Edits to a minibinder against a CinA C-terminal domain

The target was a CinA C-terminal domain-containing protein from a Gammaproteobacteria bacterium.

Target sequence: MVNALIVANKTVATAESCTGGWIAKSITDIPGSSKCFLCGMVTYSDQSKKSILGIKSSILKDHGVVSEAVVREMSDKILKMNNSDLSVAVSGIAGPDGGSEDKPVGTVWISWSISSEGEVTSDAIKYNFIGERKLIRKQAVIIALKGLLERLVS

Starting design: HEFSEEELEKFKELRERYFEVLNRRMSRAAGRPLTPQEQKIVRDFAKEVSGMFDSAEEFLAFLEQEEAEDANQ

A model of the two together, with the target as the first chain:
Amino acid sequence: MVNALIVANKTVATAESCTGGWIAKSITDIPGSSKCFLCGMVTYSDQSKKSILGIKSSILKDHGVVSEAVVREMSDKILKMNNSDLSVAVSGIAGPDGGSEDKPVGTVWISWSISSEGEVTSDAIKYNFIGERKLIRKQAVIIALKGLLERLVS
Amino acid sequence: HEFSEEELEKFKELRERYFEVLNRRMSRAAGRPLTPQEQKIVRDFAKEVSGMFDSAEEFLAFLEQEEAEDANQ
Repeated sequence: MVNALIVANKTVATAESCTGGWIAKSITDIPGSSKCFLCGMVTYSDQSKKSILGIKSSILKDHGVVSEAVVREMSDKILKMNNSDLSVAVSGIAGPDGGSEDKPVGTVWISWSISSEGEVTSDAIKYNFIGERKLIRKQAVIIALKGLLERLVS
Repeated sequence: HEFSEEELEKFKELRERYFEVLNRRMSRAAGRPLTPQEQKIVRDFAKEVSGMFDSAEEFLAFLEQEEAEDANQ
């Protein structure tokens, strides 16, 4: 993926919650990643999403932190803050605690934002991953990276 | 810890299976076959993903889910 970004002359930024920086680590493990990876922020708490990413309190209250609205804001904000071509954001419930009937453990929203000719668009998808905390987080990282690759190839 | 020769060989097999899933999905999305350069990118990605797993058995479980989702396309 890093080589694909470099060849395409594209840059990427990440905003992570439940994955704890694992997306950014996976990108930066590849030599040459400094040519395409601009910034990764781990906004693990609700407060950090507000203070660092500038997500409005009303959005967090009305939709909850694990929601389409919040994850789209996360990917849009990190992209705009860094003027990247692509971004990915994750917000979800890795467990073992924090689940509810509506949003059980394994619920993860992932959003990709793309900037083209000054216009920013996003695409957000909800996943219901199975397994324990580490496996839930790992699946989220793989899907986030796969989604970046898909948007580069197509 | 290092993987056994048997497990390393299993990882090689599973990486190729994952490449085939990715290649089919991305070819369909693009409406064309992937170029040799694009296939190399996808193959390198499959290798990166395989390295995230602690065992070939864990990677196999992930891959079977990916293959099932691909079959529904």

The 73-residue binder laid three helices against a mostly helical face of the target. Binder L22, M26, F45, V49, M52, F53 and F62 covered the stretch from target K138 to E150, while binder E58 and E66 formed salt bridges with target K138 and K146. All structures and outcomes here come from computation, and none was checked by experiment. Each candidate was compared with its parent, the leading design at that point.

1. E58->R, in helix 3, was computed to be strongly unfavorable. The glutamate had paired with target K138, whereas the arginine found no lasting partner. Replacing an attractive charge with a repulsive one beside that lysine probably explained the loss.

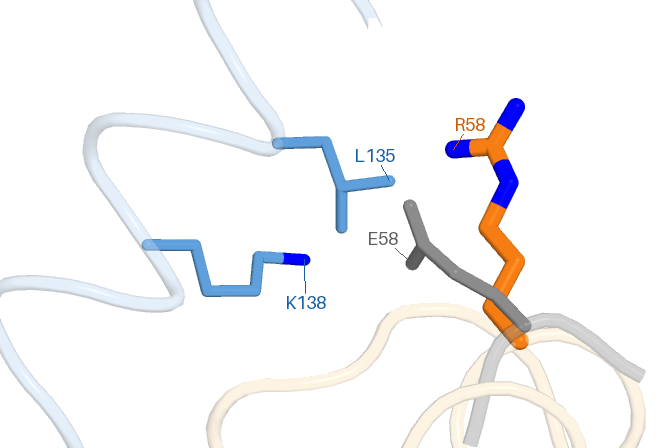
Binder E58->R near target L135 and K138, with the old side chain gray, the new one orange and target residues blue. Only one of the repeated predictions is pictured each time, with dashes for its possible hydrogen bonds; the text follows the consensus of the predictions, so the two can differ.

2. F62->L, also in helix 3, left predicted affinity about the same. The ring had rested on target I142, which the smaller leucine only grazed, so this contact appeared to contribute little. The parent was kept.

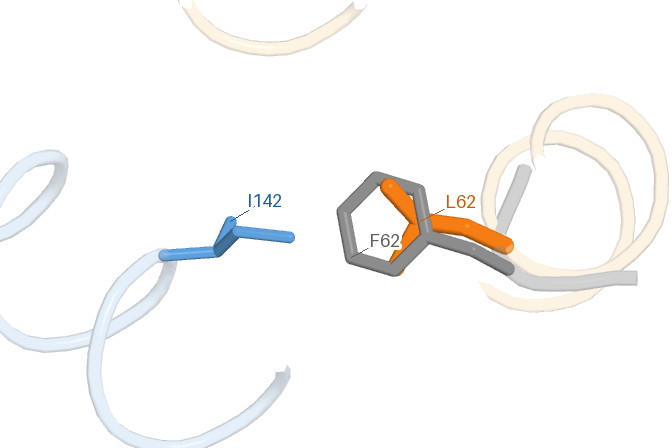
Binder F62->L beside target I142.

3. M52->Q, in helix 2, was predicted to weaken binding. Methionine had lain against target W22, V141 and I142. Glutamine kept the I142 contact and a backbone hydrogen bond to target K138, lost V141, and hydrogen-bonded to target W22 and S26. Binder E48 also gained a hydrogen bond to the backbone of target M1. The new bonds may not have repaid the cost of taking an amide out of water.

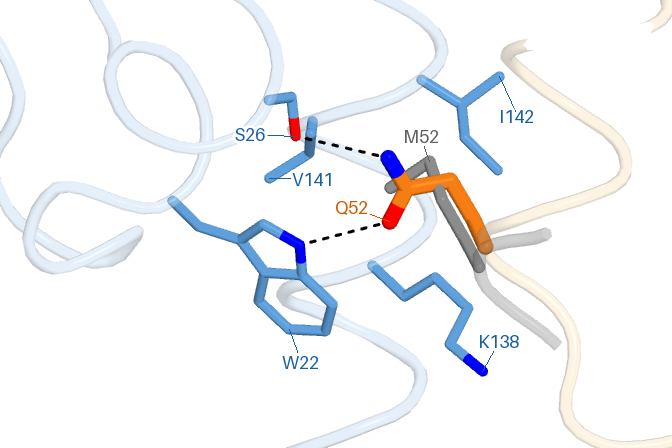
Binder M52->Q among target W22, S26, K138, V141 and I142.

4. F45->R, in helix 2, gave a poorer predicted binder. Phenylalanine had spanned target L145, K146 and L149, but arginine held only L145, and binder F53 lost touch with target K138. Gains elsewhere, including a salt bridge from binder R25 to target E150, did not compensate. A positive charge probably suited this largely nonpolar patch poorly.

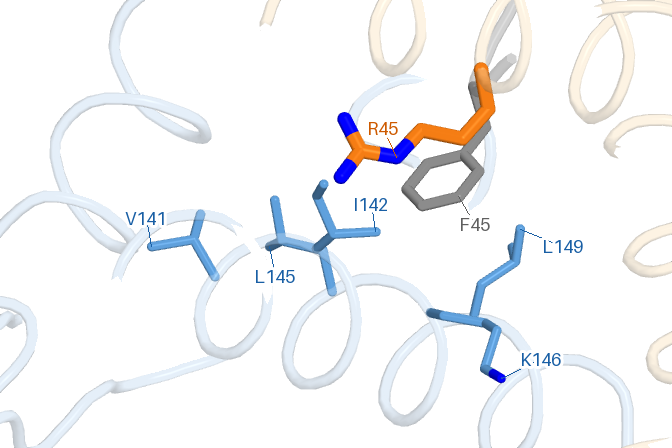
Binder F45->R with target V141, I142, L145, K146 and L149.

5. With D54->W, in the loop after helix 2, predicted affinity decreased sharply. Both residues merely brushed target K134, so the contacts did not explain the drop. Aspartate may have supported the turn into helix 3 or complemented the nearby target lysines.

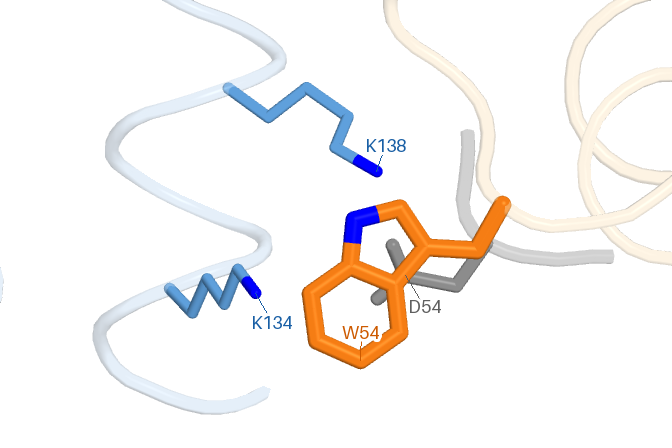
Binder D54->W near target K134 and K138.

6. E58->Q was expected to reduce affinity. The salt bridge to target K138 became a hydrogen bond, and the glutamine also leaned on target L135. A neutral residue cost less than arginine had, consistent with a preference for negative charge here.

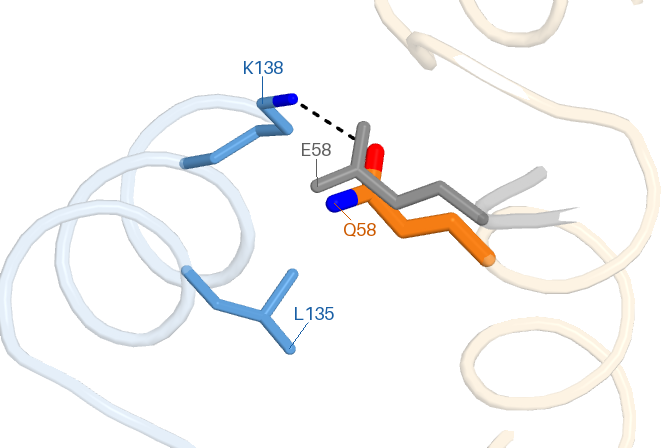
Binder E58->Q with target L135 and K138.

7. E38->Q, in helix 2, was predicted to strengthen binding. Glutamate had hardly reached target V153, while glutamine settled against it. A neutral side chain was probably easier to accommodate next to the nonpolar valine. This candidate became the parent.

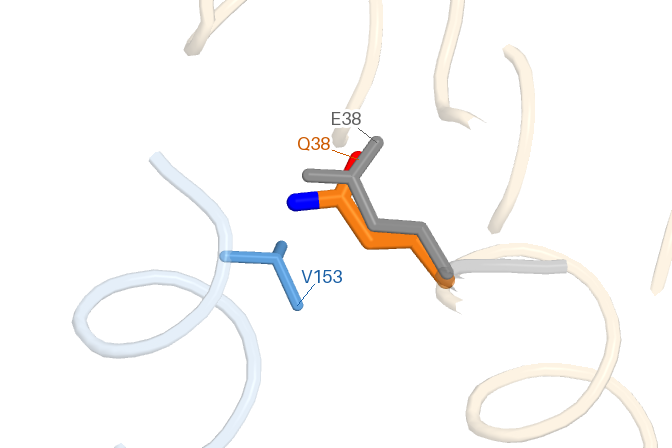
Binder E38->Q beside target V153.

8. F53->M, in the loop after helix 2, was computed to be roughly neutral. The ring's contacts with target K138 and I142 became marginal with methionine, while binder D54 gained a salt bridge to that lysine, perhaps offsetting the loss. The edit was not kept.

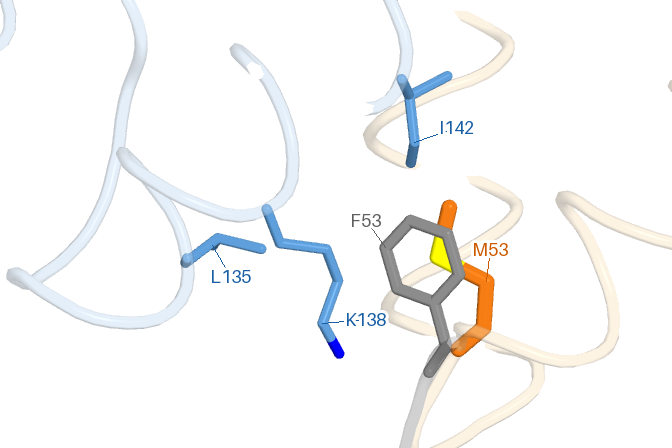
Binder F53->M near target L135, K138 and I142.

9. E48->I, in helix 2, gave a much poorer predicted binder. Glutamate had only skimmed target S26 and I30. Isoleucine made firmer contact with I30, but binder L22 came away from target K146, and binder Q65 from target I130, which it touched in this parent. A side chain branched so close to the backbone may have disturbed how the helices sat.

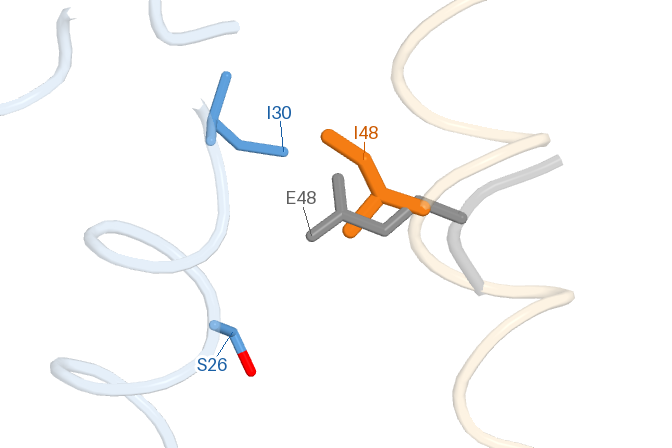
Binder E48->I with target S26 and I30.

10. Predicted affinity was essentially unchanged by M52->K. Lysine gave up target W22 and V141, stayed against target K138 and I142, kept the backbone hydrogen bond, and added a hydrogen bond to target S26. Its long hydrocarbon stem may have partly stood in for methionine. The parent remained in place.

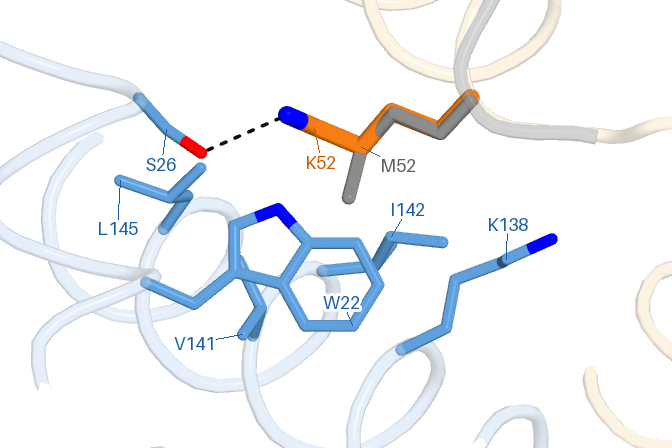
Binder M52->K among target W22, S26, K138, V141, I142 and L145.

11. M26->I, in helix 1, was computed to be unfavorable. In this parent, methionine lay across target L149, E150 and V153. Isoleucine retained the last two but missed L149, and binder Q65 lost target I130. The site seemed to need the reach of the longer, more flexible chain.

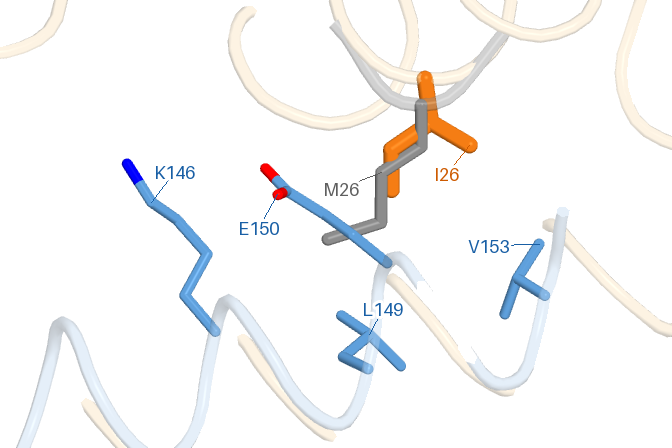
Binder M26->I with target K146, L149, E150 and V153.

12. L34->G, in the loop after helix 1, was expected to reduce affinity greatly. Leucine's light contact with target V153 vanished, as did the contacts of binder Q38 with V153 and binder Q65 with target I130. The leucine probably braced the loop and the start of helix 2, which flexible glycine could not do.

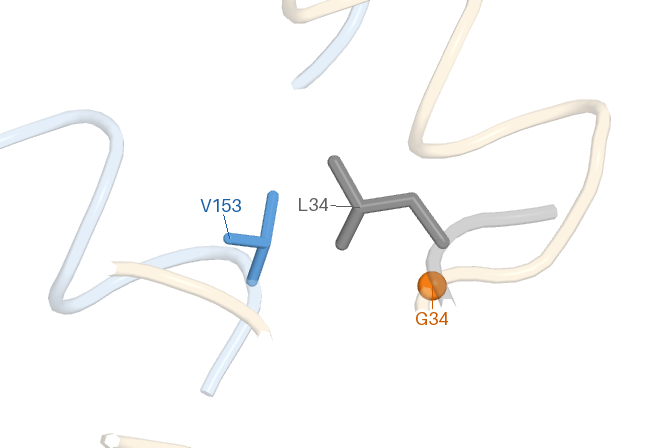
Binder L34->G near target V153.

13. M52->A made no clear difference to predicted binding and was not adopted. Only the backbone hydrogen bond to target K138 survived at this position, while binder A29 and F62 picked up target E150 and I143. Methionine's bulk thus appeared dispensable, so lost packing alone was unlikely to explain the earlier glutamine result.

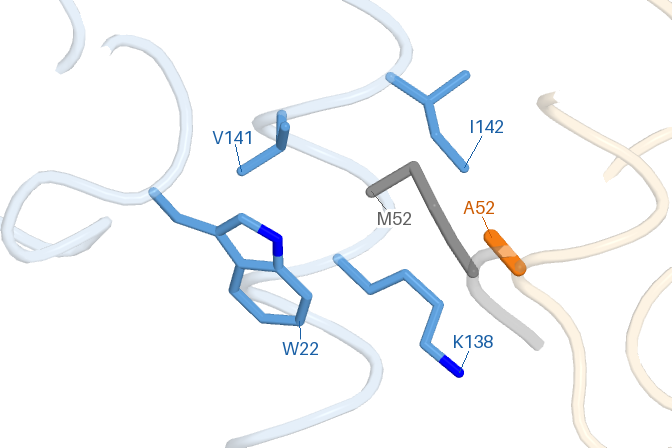
Binder M52->A with target W22, K138, V141 and I142.

14. Q65->A, in helix 3, gave a comparable predicted binder, and the parent stayed. Alanine no longer reached target I130. That contact therefore seemed minor, and its loss in other candidates was probably not the main cause of their declines.

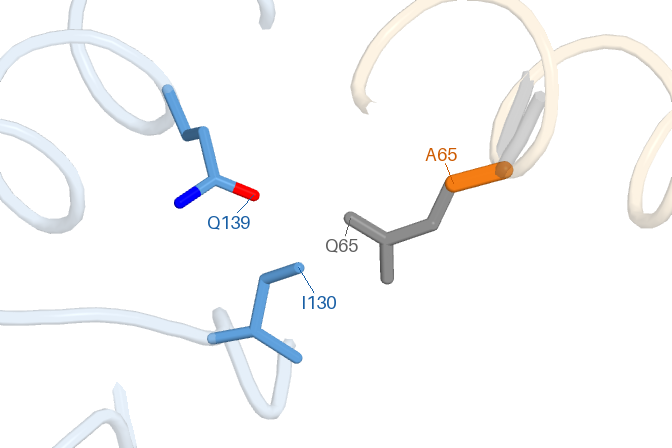
Binder Q65->A near target I130 and Q139.

15. Y18->Q, in helix 1, was predicted to weaken binding substantially. Tyrosine had just grazed target I142 and K146, and glutamine made no stable contact. Binder F62 gained target I143, but binder Q38 and Q65 lost target V153 and I130. Such distant shifts suggested that the ring helped hold the binder's helices in position.

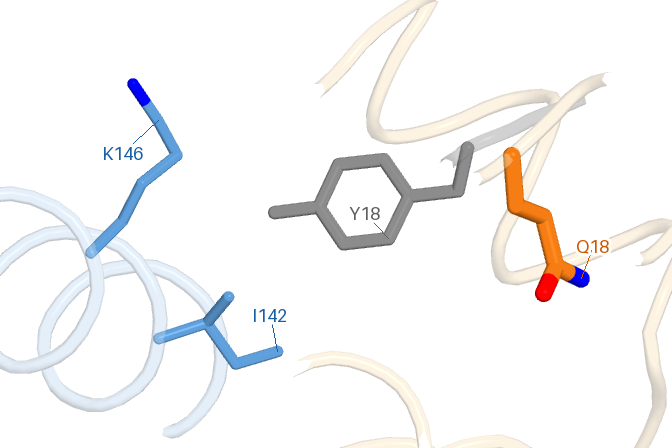
Binder Y18->Q with target I142 and K146.

16. F53->V had little effect on predicted affinity and was set aside. Valine lost target I142 and scarcely met target K138, and binder M52 and Q65 left target W22 and I130. In possible compensation, binder D54 paired with target K138, binder E48 hydrogen-bonded to the backbone of target M1, and binder E66 pressed against target K146. As with methionine, the ring proved replaceable in the model.

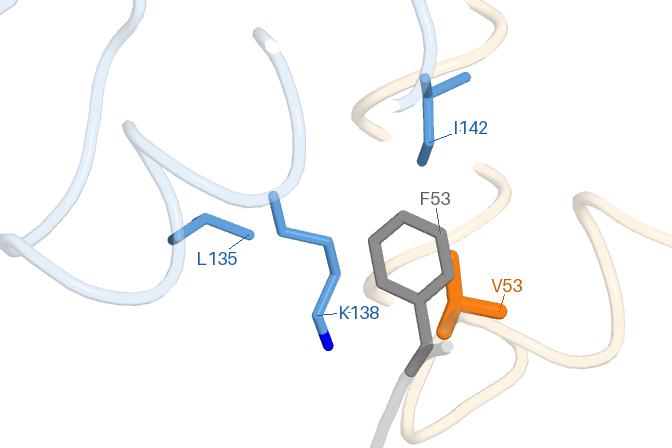
Binder F53->V near target L135, K138 and I142.

17. F45->I was computed to be highly unfavorable. Where phenylalanine had covered target L145, K146 and L149, the isoleucine candidate could not be placed reliably on the target, so its contacts were unknown. Together with the arginine result, this suggested a need for the ring's size and shape as well as its nonpolar character.

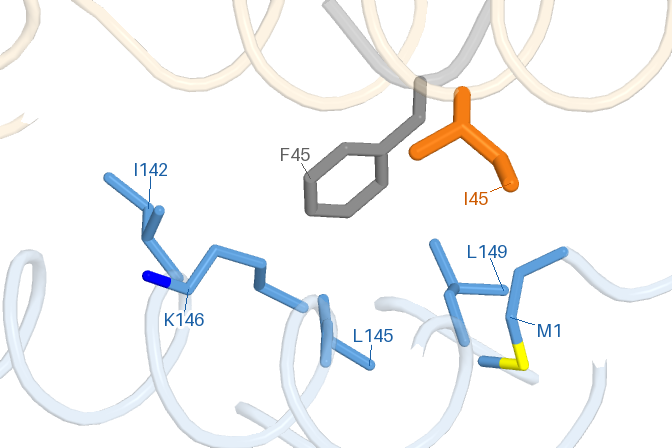
Binder F45->I with target M1, I142, L145, K146 and L149.

18. With E48->F, predicted affinity increased. In place of glutamate's faint contacts with target S26 and I30, the ring lay against target S26 and L145. Binder D54 gained a salt bridge to target K138, while binder F53 lost contact with that lysine. Since isoleucine had fared poorly here, the benefit probably came from shape and reach toward L145 more than from simply removing a charge. The edit was kept.

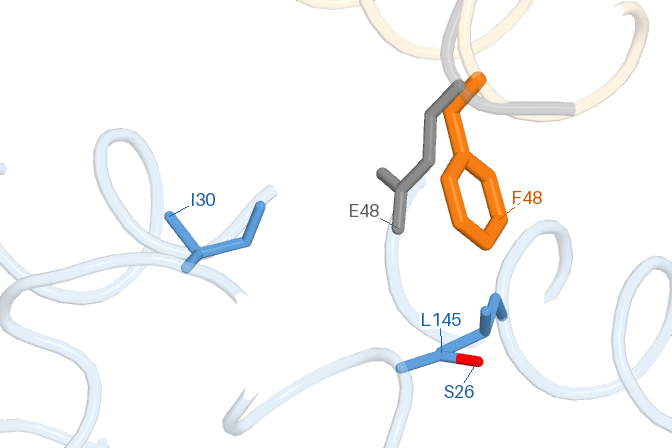
Binder E48->F with target S26, I30 and L145.

The best design overall carried E38->Q and E48->F. It was a far better predicted binder than the start, with a confidently modelled interface in which binder Q38 also hydrogen-bonded to the backbone of target V153.

Final design: HEFSEEELEKFKELRERYFEVLNRRMSRAAGRPLTPQQQKIVRDFAKFVSGMFDSAEEFLAFLEQEEAEDANQ

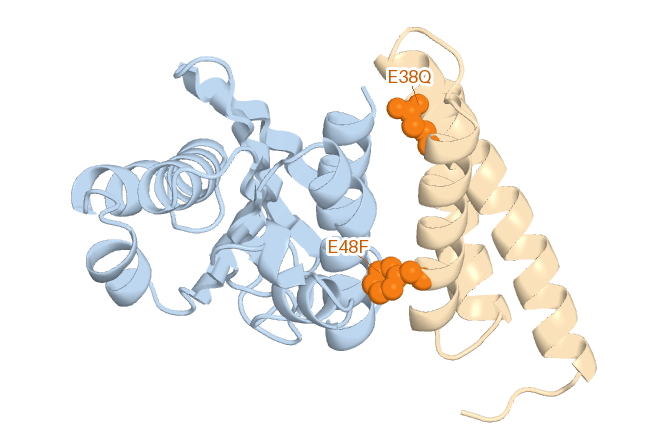
The final complex, with the target pale blue, the binder pale orange and side chains that differ from the start as orange spheres.

For this target, the predictions favored nonpolar cover along the helix bearing L145, L149 and V153. On the binder, that meant phenylalanine at 45 and 48, a long flexible methionine at 26, and neutral glutamine at 38. They also favored an acid at binder 58 facing target K138, and keeping binder Y18, L34 and D54, which seemed to matter more than their light starting contacts implied.

Binder positions 53, 62 and 65 tolerated the smaller residues tried, and 52 accepted lysine or alanine, though not glutamine. The predictions argued against arginine at 45 or 58, glutamine at 18 or 58, isoleucine at 26, 45 or 48, glycine at 34 and tryptophan at 54.